Designing a minibinder against an acidic face of the uS5 alanine N-acetyltransferase

A surface crowded with carboxylates is awkward to bind. Aspartate and glutamate are comfortable in water, and a binder that covers them must make up for the water it displaces while finding what nonpolar surface it can between them. The site considered here, on the [ribosomal protein uS5]-alanine N-acetyltransferase of Gammaproteobacteria, poses this problem to a minibinder of 63 residues.

The target sequence is: MIMKLVTKRTILEILDSKDAQLMLDYYVENEEHLESWEPIREDSFFTLQNFSKMLDQNQQDFKTGSALRFTIFDENRNFVIGVCNFTNIVYGPFQACNLGYSIAEKYQGVGLMKEALEAAIDYVFNELNLHRIMANYLPSNSRSEKLLAKLGFEKEGLAKSYLKIAGRWKDHILTSKINPKHNDYQ

The starting binder sequence is: MTPEELTLYLLREKGQTPREVKRYFFNYVREQSQKNPGSEEAFKAYRRFRRALRAVRNGEVPL

In silico complex, binder last:
């Protein structure tokens, strides 16, 4: 029942509503840092009630297999480093999903997100047997560009006016990674 | 006292660093959210002082 992945310096978990305070703390502390990279959030987003509801939904989405929304902790499970979310999980001939992630400002630049994402991507490819993971980023987001390249994602194109970020419709660079254990027939 | 006035007070009169002021208002949001989990008011106040801190850092408001 408890979904947990462990790496050298991180622990990834799908939290339930009892941990709503941890999520509120993360988003409040990092609100300024994240605002240029994410859709504008209403003030109701930054409430304990909202995070309790979101975490309950995250648990339901895990149970149905439609999404995996991980919270990333340090190795002692004391502090939230970031989140990584696999959404729009669809099987059959699609057999793919989308990846989004964010990292706390103070944990940038030391390889923690790469370490966590490697474990999560391996889980999605090996345990869920998905074929393809898509990750899209703002052209100006050089940190994401470098990270996704290091993780083996390849650029596929440009999605014009893809998402409304910080109040404006923004193009996104489209990338994907193909399951390295699959061939054309698997 | 408005969040803007309190921010300047903490920086000027109490000599706190921007990091210490951020921690003060972060703890304020935590406490108020626990008292009233659905209330938006704590974060609205936090956003105003964050803007006040930014204005000082950008030189728009002198210390």
């Amino acid at each position: 029942m408890i979904m947990k992945l462990v790496t050298k310096r991180t622990i990834l978990e799908i939290l339930d509503s009892k941990d709503a305070q941890l999520m509120l703390d993360y988003y409040v502390e990092n609100e300024e840092h994240l605002e240029s990279w994410e859709p504008i959030r209403e003030d109701s987003f930054f409430t304990l009630q909202n995070f309790s509801k979101m975490l309950d939904q995250n648990q339901q989405d895990f149970k149905t297999g439609s999404a995996l929304r991980f919270t990333i902790f340090d190795e002692n499970r004391n502090f939230v480093i970031g989140v990584c979310n696999f959404t729009n999980i669809v099987y059959g001939p699609f057999q793919a999903c989308n990846l989004g992630y964010s990292i706390a400002e103070k944990y940038q630049g030391v390889g923690l997100m790469k370490e966590a994402l490697e474990a999560a991507i391996d889980y999605v490819f090996n345990e869920l047997n998905l074929h393809r993971i898509m990750a899209n980023y703002l052209p100006s987001n050089s940190r994401s560009e470098k990270l996704l390249a290091k993780l083996g994602f390849e650029k596929e194109g440009l999605a014009k006016s893809y998402l409304k970020i910080a109040g404006r419709w923004k193009d996104h660079i489209l990338t994907s990674k193909i399951n390295p254990k699959h061939n054309d027939y698997q | 006292m408005t969040p803007e006035e309190l921010t300047l007070y903490l920086l000027r009169e109490k000599g706190q660093t921007p990091r210490e002021v951020k921690r003060y208002f972060f703890n304020y949001v935590r406490e108020q959210s626990q008292k009233n989990p659905g209330s938006e008011e704590a974060f609205k106040a936090y956003r105003r002082f964050r803007r006040a801190l930014r204005a000082v850092r950008n030189g728009e408001v002198p210390l």

All structures and outcomes are computed rather than measured, with each change in binding reflecting how a structure prediction model rates the variant's interface.

The target presents the acidic Asp25, Glu29, Glu31, Glu32, Glu35 and Asp43 alongside the nonpolar Val28, Phe46 and Leu48. The binder meets them with its second and third helices and the loop between. Each variant is made from, and compared with, the best design so far, called the template. Mutations are carried forward only when the variant ranks better.

The first variant combines Arg30Ser and Arg50Ala, and it ranks worse. In the template, Arg30 on the binder's second helix forms a salt bridge with target Asp25, while Arg50 on the third pairs with target Glu31 and Glu35. The serine instead hydrogen bonds to target Gln21, and the alanine has no lasting partner. Lost charge pairing is a plausible cause, although this variant cannot say which position matters.

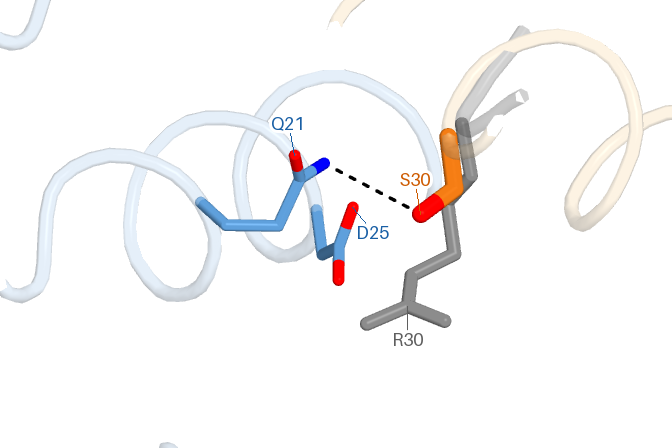
Arg30Ser is shown with target Gln21 and Asp25, with the old side chain in gray, the new one in orange and target residues in blue. Each close-up shows one of several predicted models, with close polar atoms joined by dashes; the discussion ignores those that don't recur across predictions.

Pro37Phe, in the binder's loop, is predicted to be very harmful. Pro37 rests against target Leu48, and its backbone hydrogen bonds with the backbone of Leu48 and Gln49. With phenylalanine, the binder cannot be placed reliably, so there are no new contacts to interpret. Proline restricts backbone rotation and may hold the loop in the shape this pairing requires.

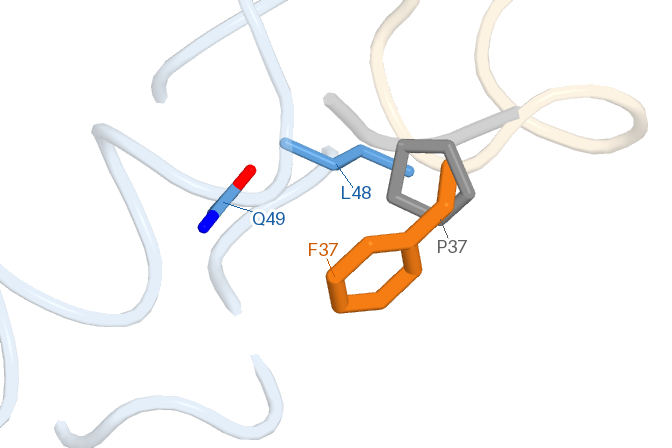
Pro37Phe is shown with target Leu48 and Gln49.

Together, Ser39Phe and Lys44Arg are computed to be unfavorable. Binder position 39, in the loop, only grazes target Thr47 with either side chain. On the third helix, Arg44 lies against target Asp43 as the lysine does and adds a salt bridge. Other contacts shift too, and binder Tyr46 loses its hydrogen bond to the backbone of target Val28. An added salt bridge evidently does not guarantee a better design.

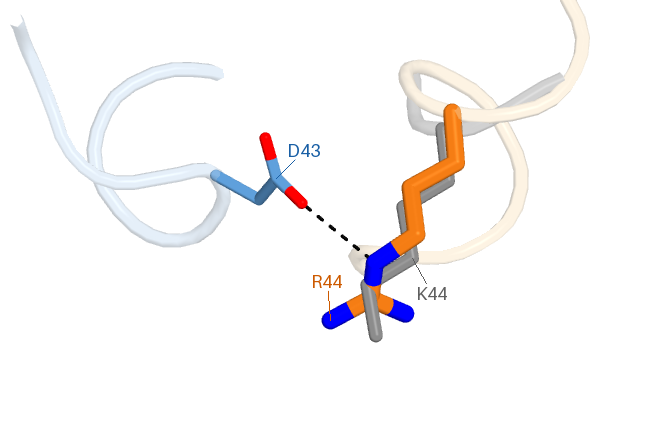
Lys44Arg is shown with target Asp43.

Arg54Lys, on the third helix, ranks about the same as the template. The arginine forms salt bridges with target Glu32 and Glu35, whereas the shorter lysine hardly reaches Glu32. Binder Arg50 picks up a salt bridge to Glu32, which may compensate.

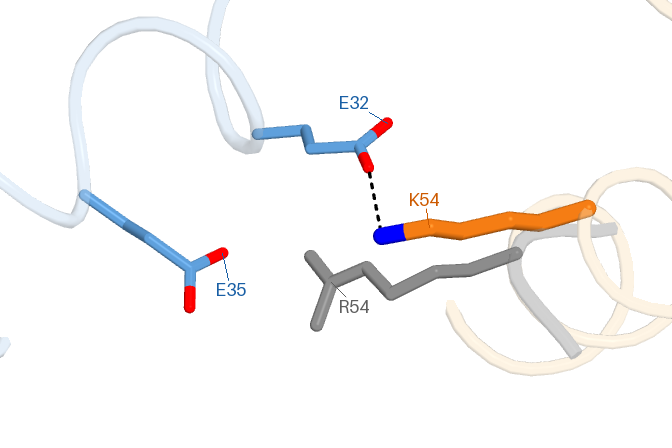
Arg54Lys is shown with target Glu32 and Glu35.

The variant carrying Glu40Ala and Tyr46Glu, both on the third helix, ranks far worse. Alanine removes a negative charge from beside target Asp43 while staying in contact with it, which should be chemically welcome. Tyr46, however, covers target Val28 and hydrogen bonds to its backbone, and the replacing glutamate makes only glancing contact. Trading that ring for a carboxylate on an acidic surface is the likelier cause, though the mutations are not separated here.

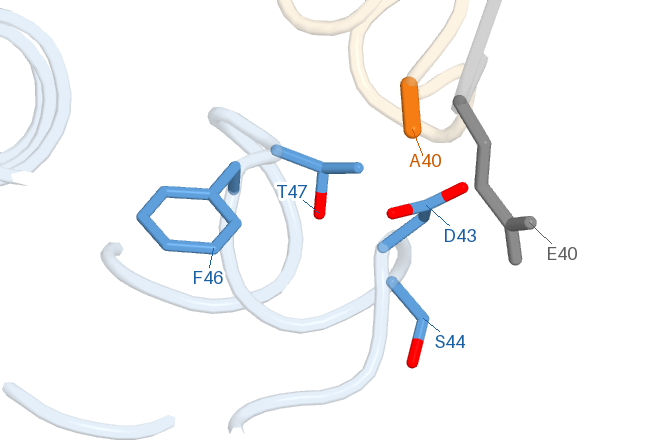
Glu40Ala is shown with target Asp43, Ser44, Phe46 and Thr47.

On the second helix, Ser33Trp is computed to be strongly unfavorable. The serine sits just within reach of target Leu24 and Leu48, and the tryptophan variant yields no trustworthy arrangement of the complex. Nearby leucines might seem to invite a large nonpolar group, but there is probably too little room for an indole ring.

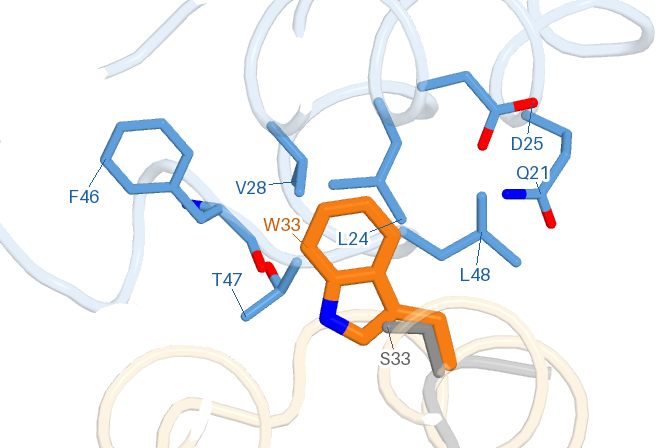
Ser33Trp is laid onto the template's pose, with target residues including Leu24, Val28 and Leu48.

Phe26Gly is predicted to be harmful. From the second helix, the phenylalanine ring lies across target Asp25, Val28 and Glu29, and glycine keeps none of these contacts. The hydrogen bond from binder Tyr46 to Val28 also disappears, as does the salt bridge from binder Arg50 to target Glu35. The ring probably helps seat the wider interface, and glycine may also loosen the helix.

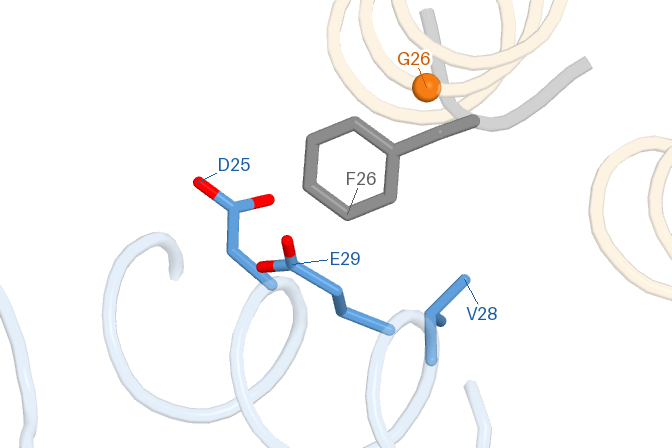
Phe26Gly is shown with target Asp25, Val28 and Glu29.

With Arg30Tyr alone, the design ranks worse. The tyrosine settles against target Gln21, giving up the arginine's packing and salt bridge with Asp25. Serine at this position makes a similar change of partner, so both results suggest that contact with Gln21 is a poor substitute for a positive charge at Asp25.

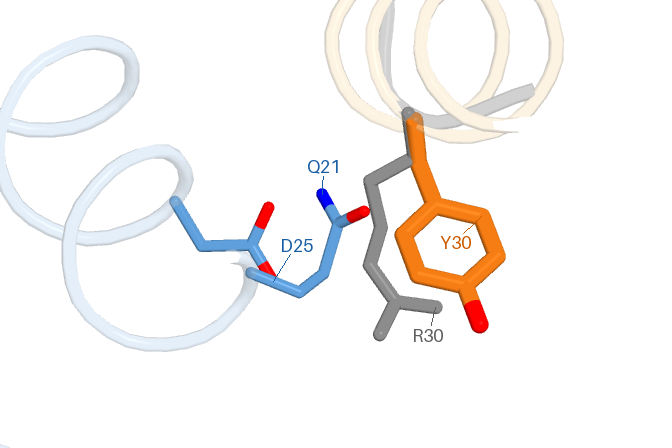
Arg30Tyr is shown with target Gln21 and Asp25.

Pairing Glu40Asp with Arg50Ala is predicted to be harmless, with no gain either. The aspartate loses touch with target Ser44 but keeps a negative charge close to Asp43. Ala50 again gives up the salt bridges to target Glu31 and Glu35. Unless the mutations offset each other, those bridges are dispensable, which points to Arg30Ser as the costly part of the first variant.

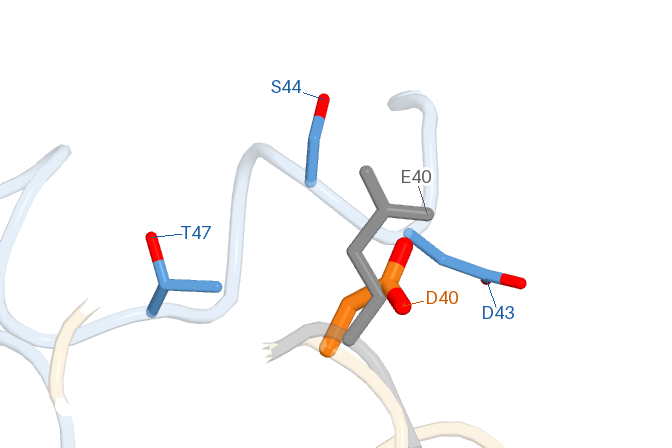
Glu40Asp is shown with target Asp43, Ser44 and Thr47.

The loop mutation Gly38Ser leaves the ranking essentially unchanged. Glycine only skims target Thr47 and Gln49, while serine makes fuller contact with Gln49. Elsewhere, binder Arg30 loses its packing against target Asp25. The loop appears to tolerate a small side chain here without profiting from it.

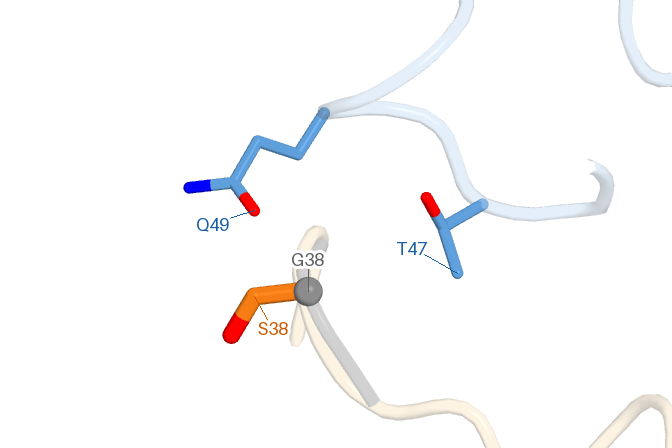
Gly38Ser is shown with target Thr47 and Gln49.

Tyr24Phe with Arg50Met is computed to be neutral. Binder position 24, on the second helix, has no persistent contact with the target in either form. Methionine at 50 cannot form the arginine's salt bridges and merely brushes target Glu32. The charge at 50 again seems optional, perhaps because water serves these target glutamates nearly as well as arginine does.

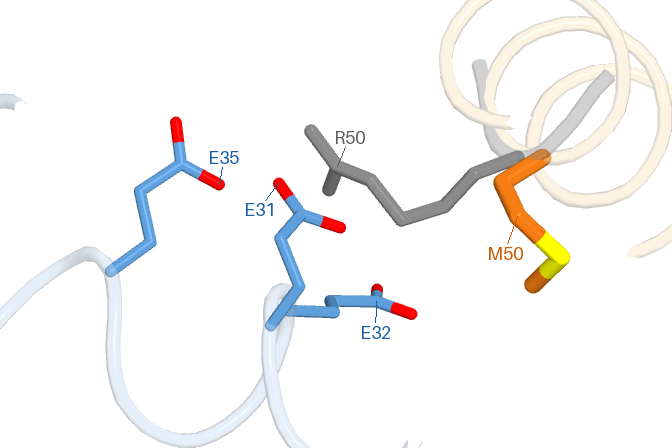
Arg50Met is shown with target Glu31, Glu32 and Glu35.

Combining Glu40Ala and Arg47Lys gives a variant that ranks better, and it becomes the template. Both positions face target Asp43 from the third helix. Lys47 preserves the arginine's salt bridge, while Ala40 keeps contact with Asp43 without bringing a second carboxylate up against it. Relief of that repulsion is the natural reading, and it fits the lack of gain with aspartate, although a contribution from the lysine cannot be excluded. The result also strengthens the case against Tyr46Glu in the earlier pair.

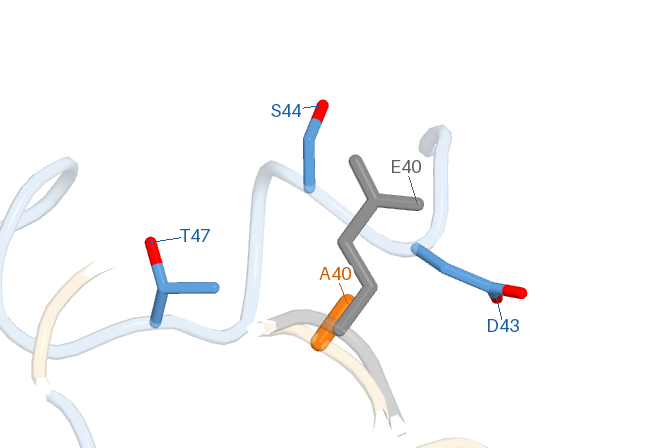
Glu40Ala is shown with target Asp43, Ser44 and Thr47.

On this new template, Phe43His and Arg54Ala together rank about the same. Binder Phe43, on the third helix, nestles among target Val28, Glu31, Asp43 and Phe46. Histidine loses Val28 but stays against Glu31 and Phe46, and it hydrogen bonds to Glu31 and Asp43, so polar contacts may make up for lost packing. Ala54 drops a salt bridge to target Glu32, in keeping with the earlier tolerance for lysine there.

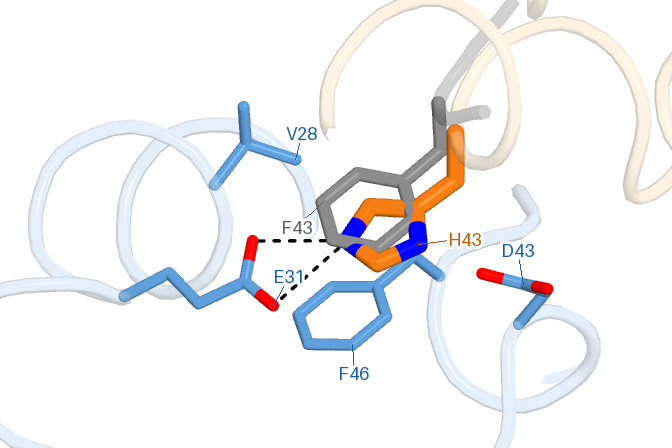
Phe43His is shown with target Val28, Glu31, Asp43 and Phe46.

Phe49Ser is computed to be favorable, and it joins Glu40Ala and Arg47Lys in the template. Neither residue at this third-helix position makes a sustained contact with the target, so the contacts do not explain the gain. An effect on how the binder's own helices sit together is possible but remains a guess.

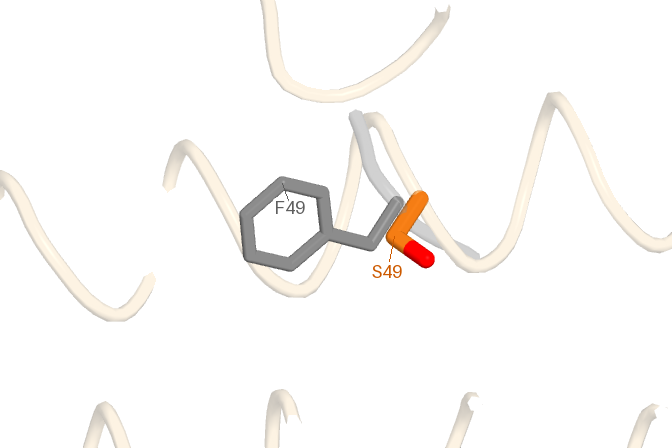
Phe49Ser is shown on the binder, with no target residue near enough to draw.

Lys47Arg plus Arg50Tyr ranks level with the updated template. Arginine at 47 keeps the salt bridge to target Asp43, suggesting that either basic residue serves and that Glu40Ala accounts for the earlier gain. Tyr50 replaces the salt bridges to target Glu31 and Glu35 with hydrogen bonds and lies along Glu31 and Glu32. Binder Lys22 and Arg57 also gain salt bridges to Glu32, with no net benefit predicted.

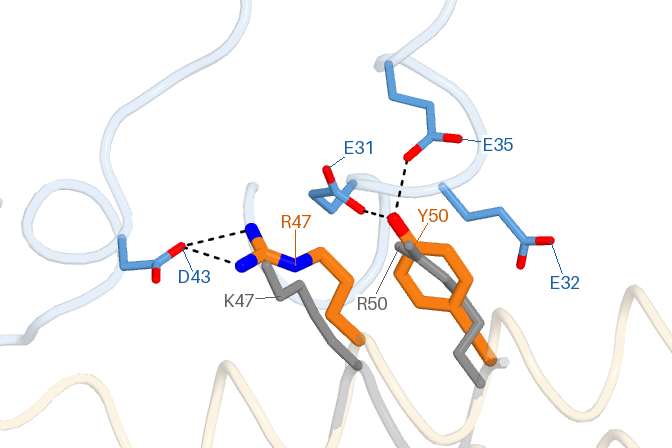
Arg50Tyr and Lys47Arg are shown with target Glu31, Glu32, Glu35 and Asp43.

By itself, Lys44Arg is predicted to be harmless but no help. As before, the arginine stays against target Asp43 and adds a salt bridge, which may be worth little because binder Lys47 already pairs with that carboxylate. This makes Ser39Phe the likelier source of the loss when the two mutations come together, although the template has changed in between.

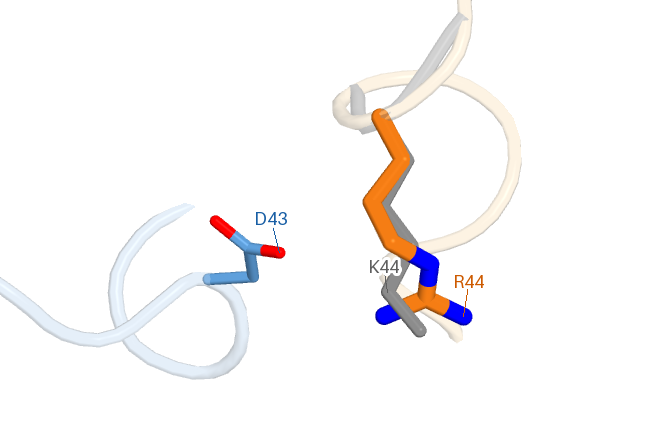
Lys44Arg is shown beside target Asp43.

A variant with Phe43Arg and Tyr46Ile ranks far worse. Arg43 forms salt bridges with target Glu31 and Asp43 and still meets target Phe46, but it no longer covers Val28. Binder Ile46 scarcely reaches Val28 and has no hydroxyl to bond with its backbone. Salt bridges from binder Lys47 to Asp43 and from binder Arg50 to Glu35 are lost as well. Neither mutation is isolated, but together they strip aromatic cover from Val28, and the new charge pairs apparently cannot repay that.

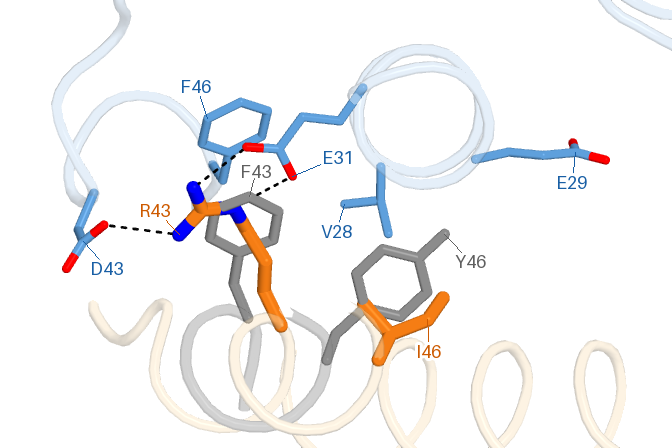
Phe43Arg and Tyr46Ile are shown with target Val28, Glu29, Glu31, Asp43 and Phe46.

The best design overall carries Glu40Ala, Arg47Lys and Phe49Ser. It ranks far better than the starting binder, and its interface is predicted with confidence.

Its sequence is: MTPEELTLYLLREKGQTPREVKRYFFNYVREQSQKNPGSAEAFKAYKRSRRALRAVRNGEVPL

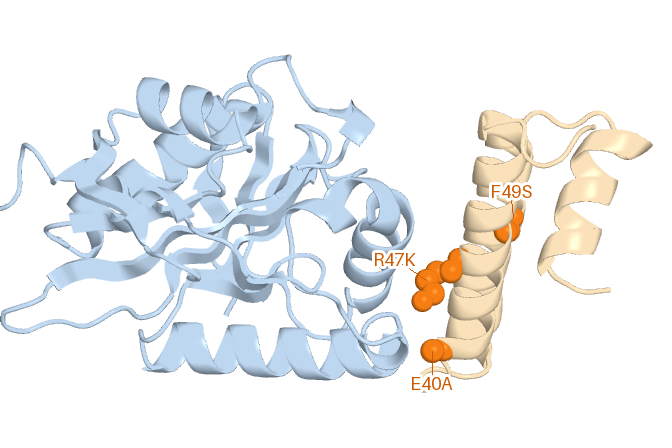
The whole final complex is shown with the target in pale blue, the binder in pale orange and the side chains changed by Glu40Ala, Arg47Lys and Phe49Ser as orange spheres.

For all the target's acidity, the predictions favor a binder built around nonpolar contact with target Val28, supplied by binder Phe26, Val29, Phe43 and Tyr46. They favor keeping the ring at 26 and the tyrosine at 46 with its hydrogen bond to the target backbone, although the evidence at 46 comes only from paired mutations. Histidine appears acceptable at 43. In and near the binder's loop, they favor proline at 37 and small residues at 33 and probably 39, where bulky aromatics are best avoided.

Charge is predicted to help selectively. Arginine at binder position 30, facing target Asp25, is preferred. Opposite target Asp43, the best combination seen is a small neutral residue at 40 with lysine or arginine at 47, and acidic side chains at binder positions 40 and 46 look unwelcome. Binder positions 50 and 54 tolerate losing their salt bridges, and an extra one at 44 adds nothing evident. Away from the interface, serine is favored over phenylalanine at 49. Above all, the predictions favor removing like-charge repulsion while keeping the aromatic packing and the loop's backbone pairing intact.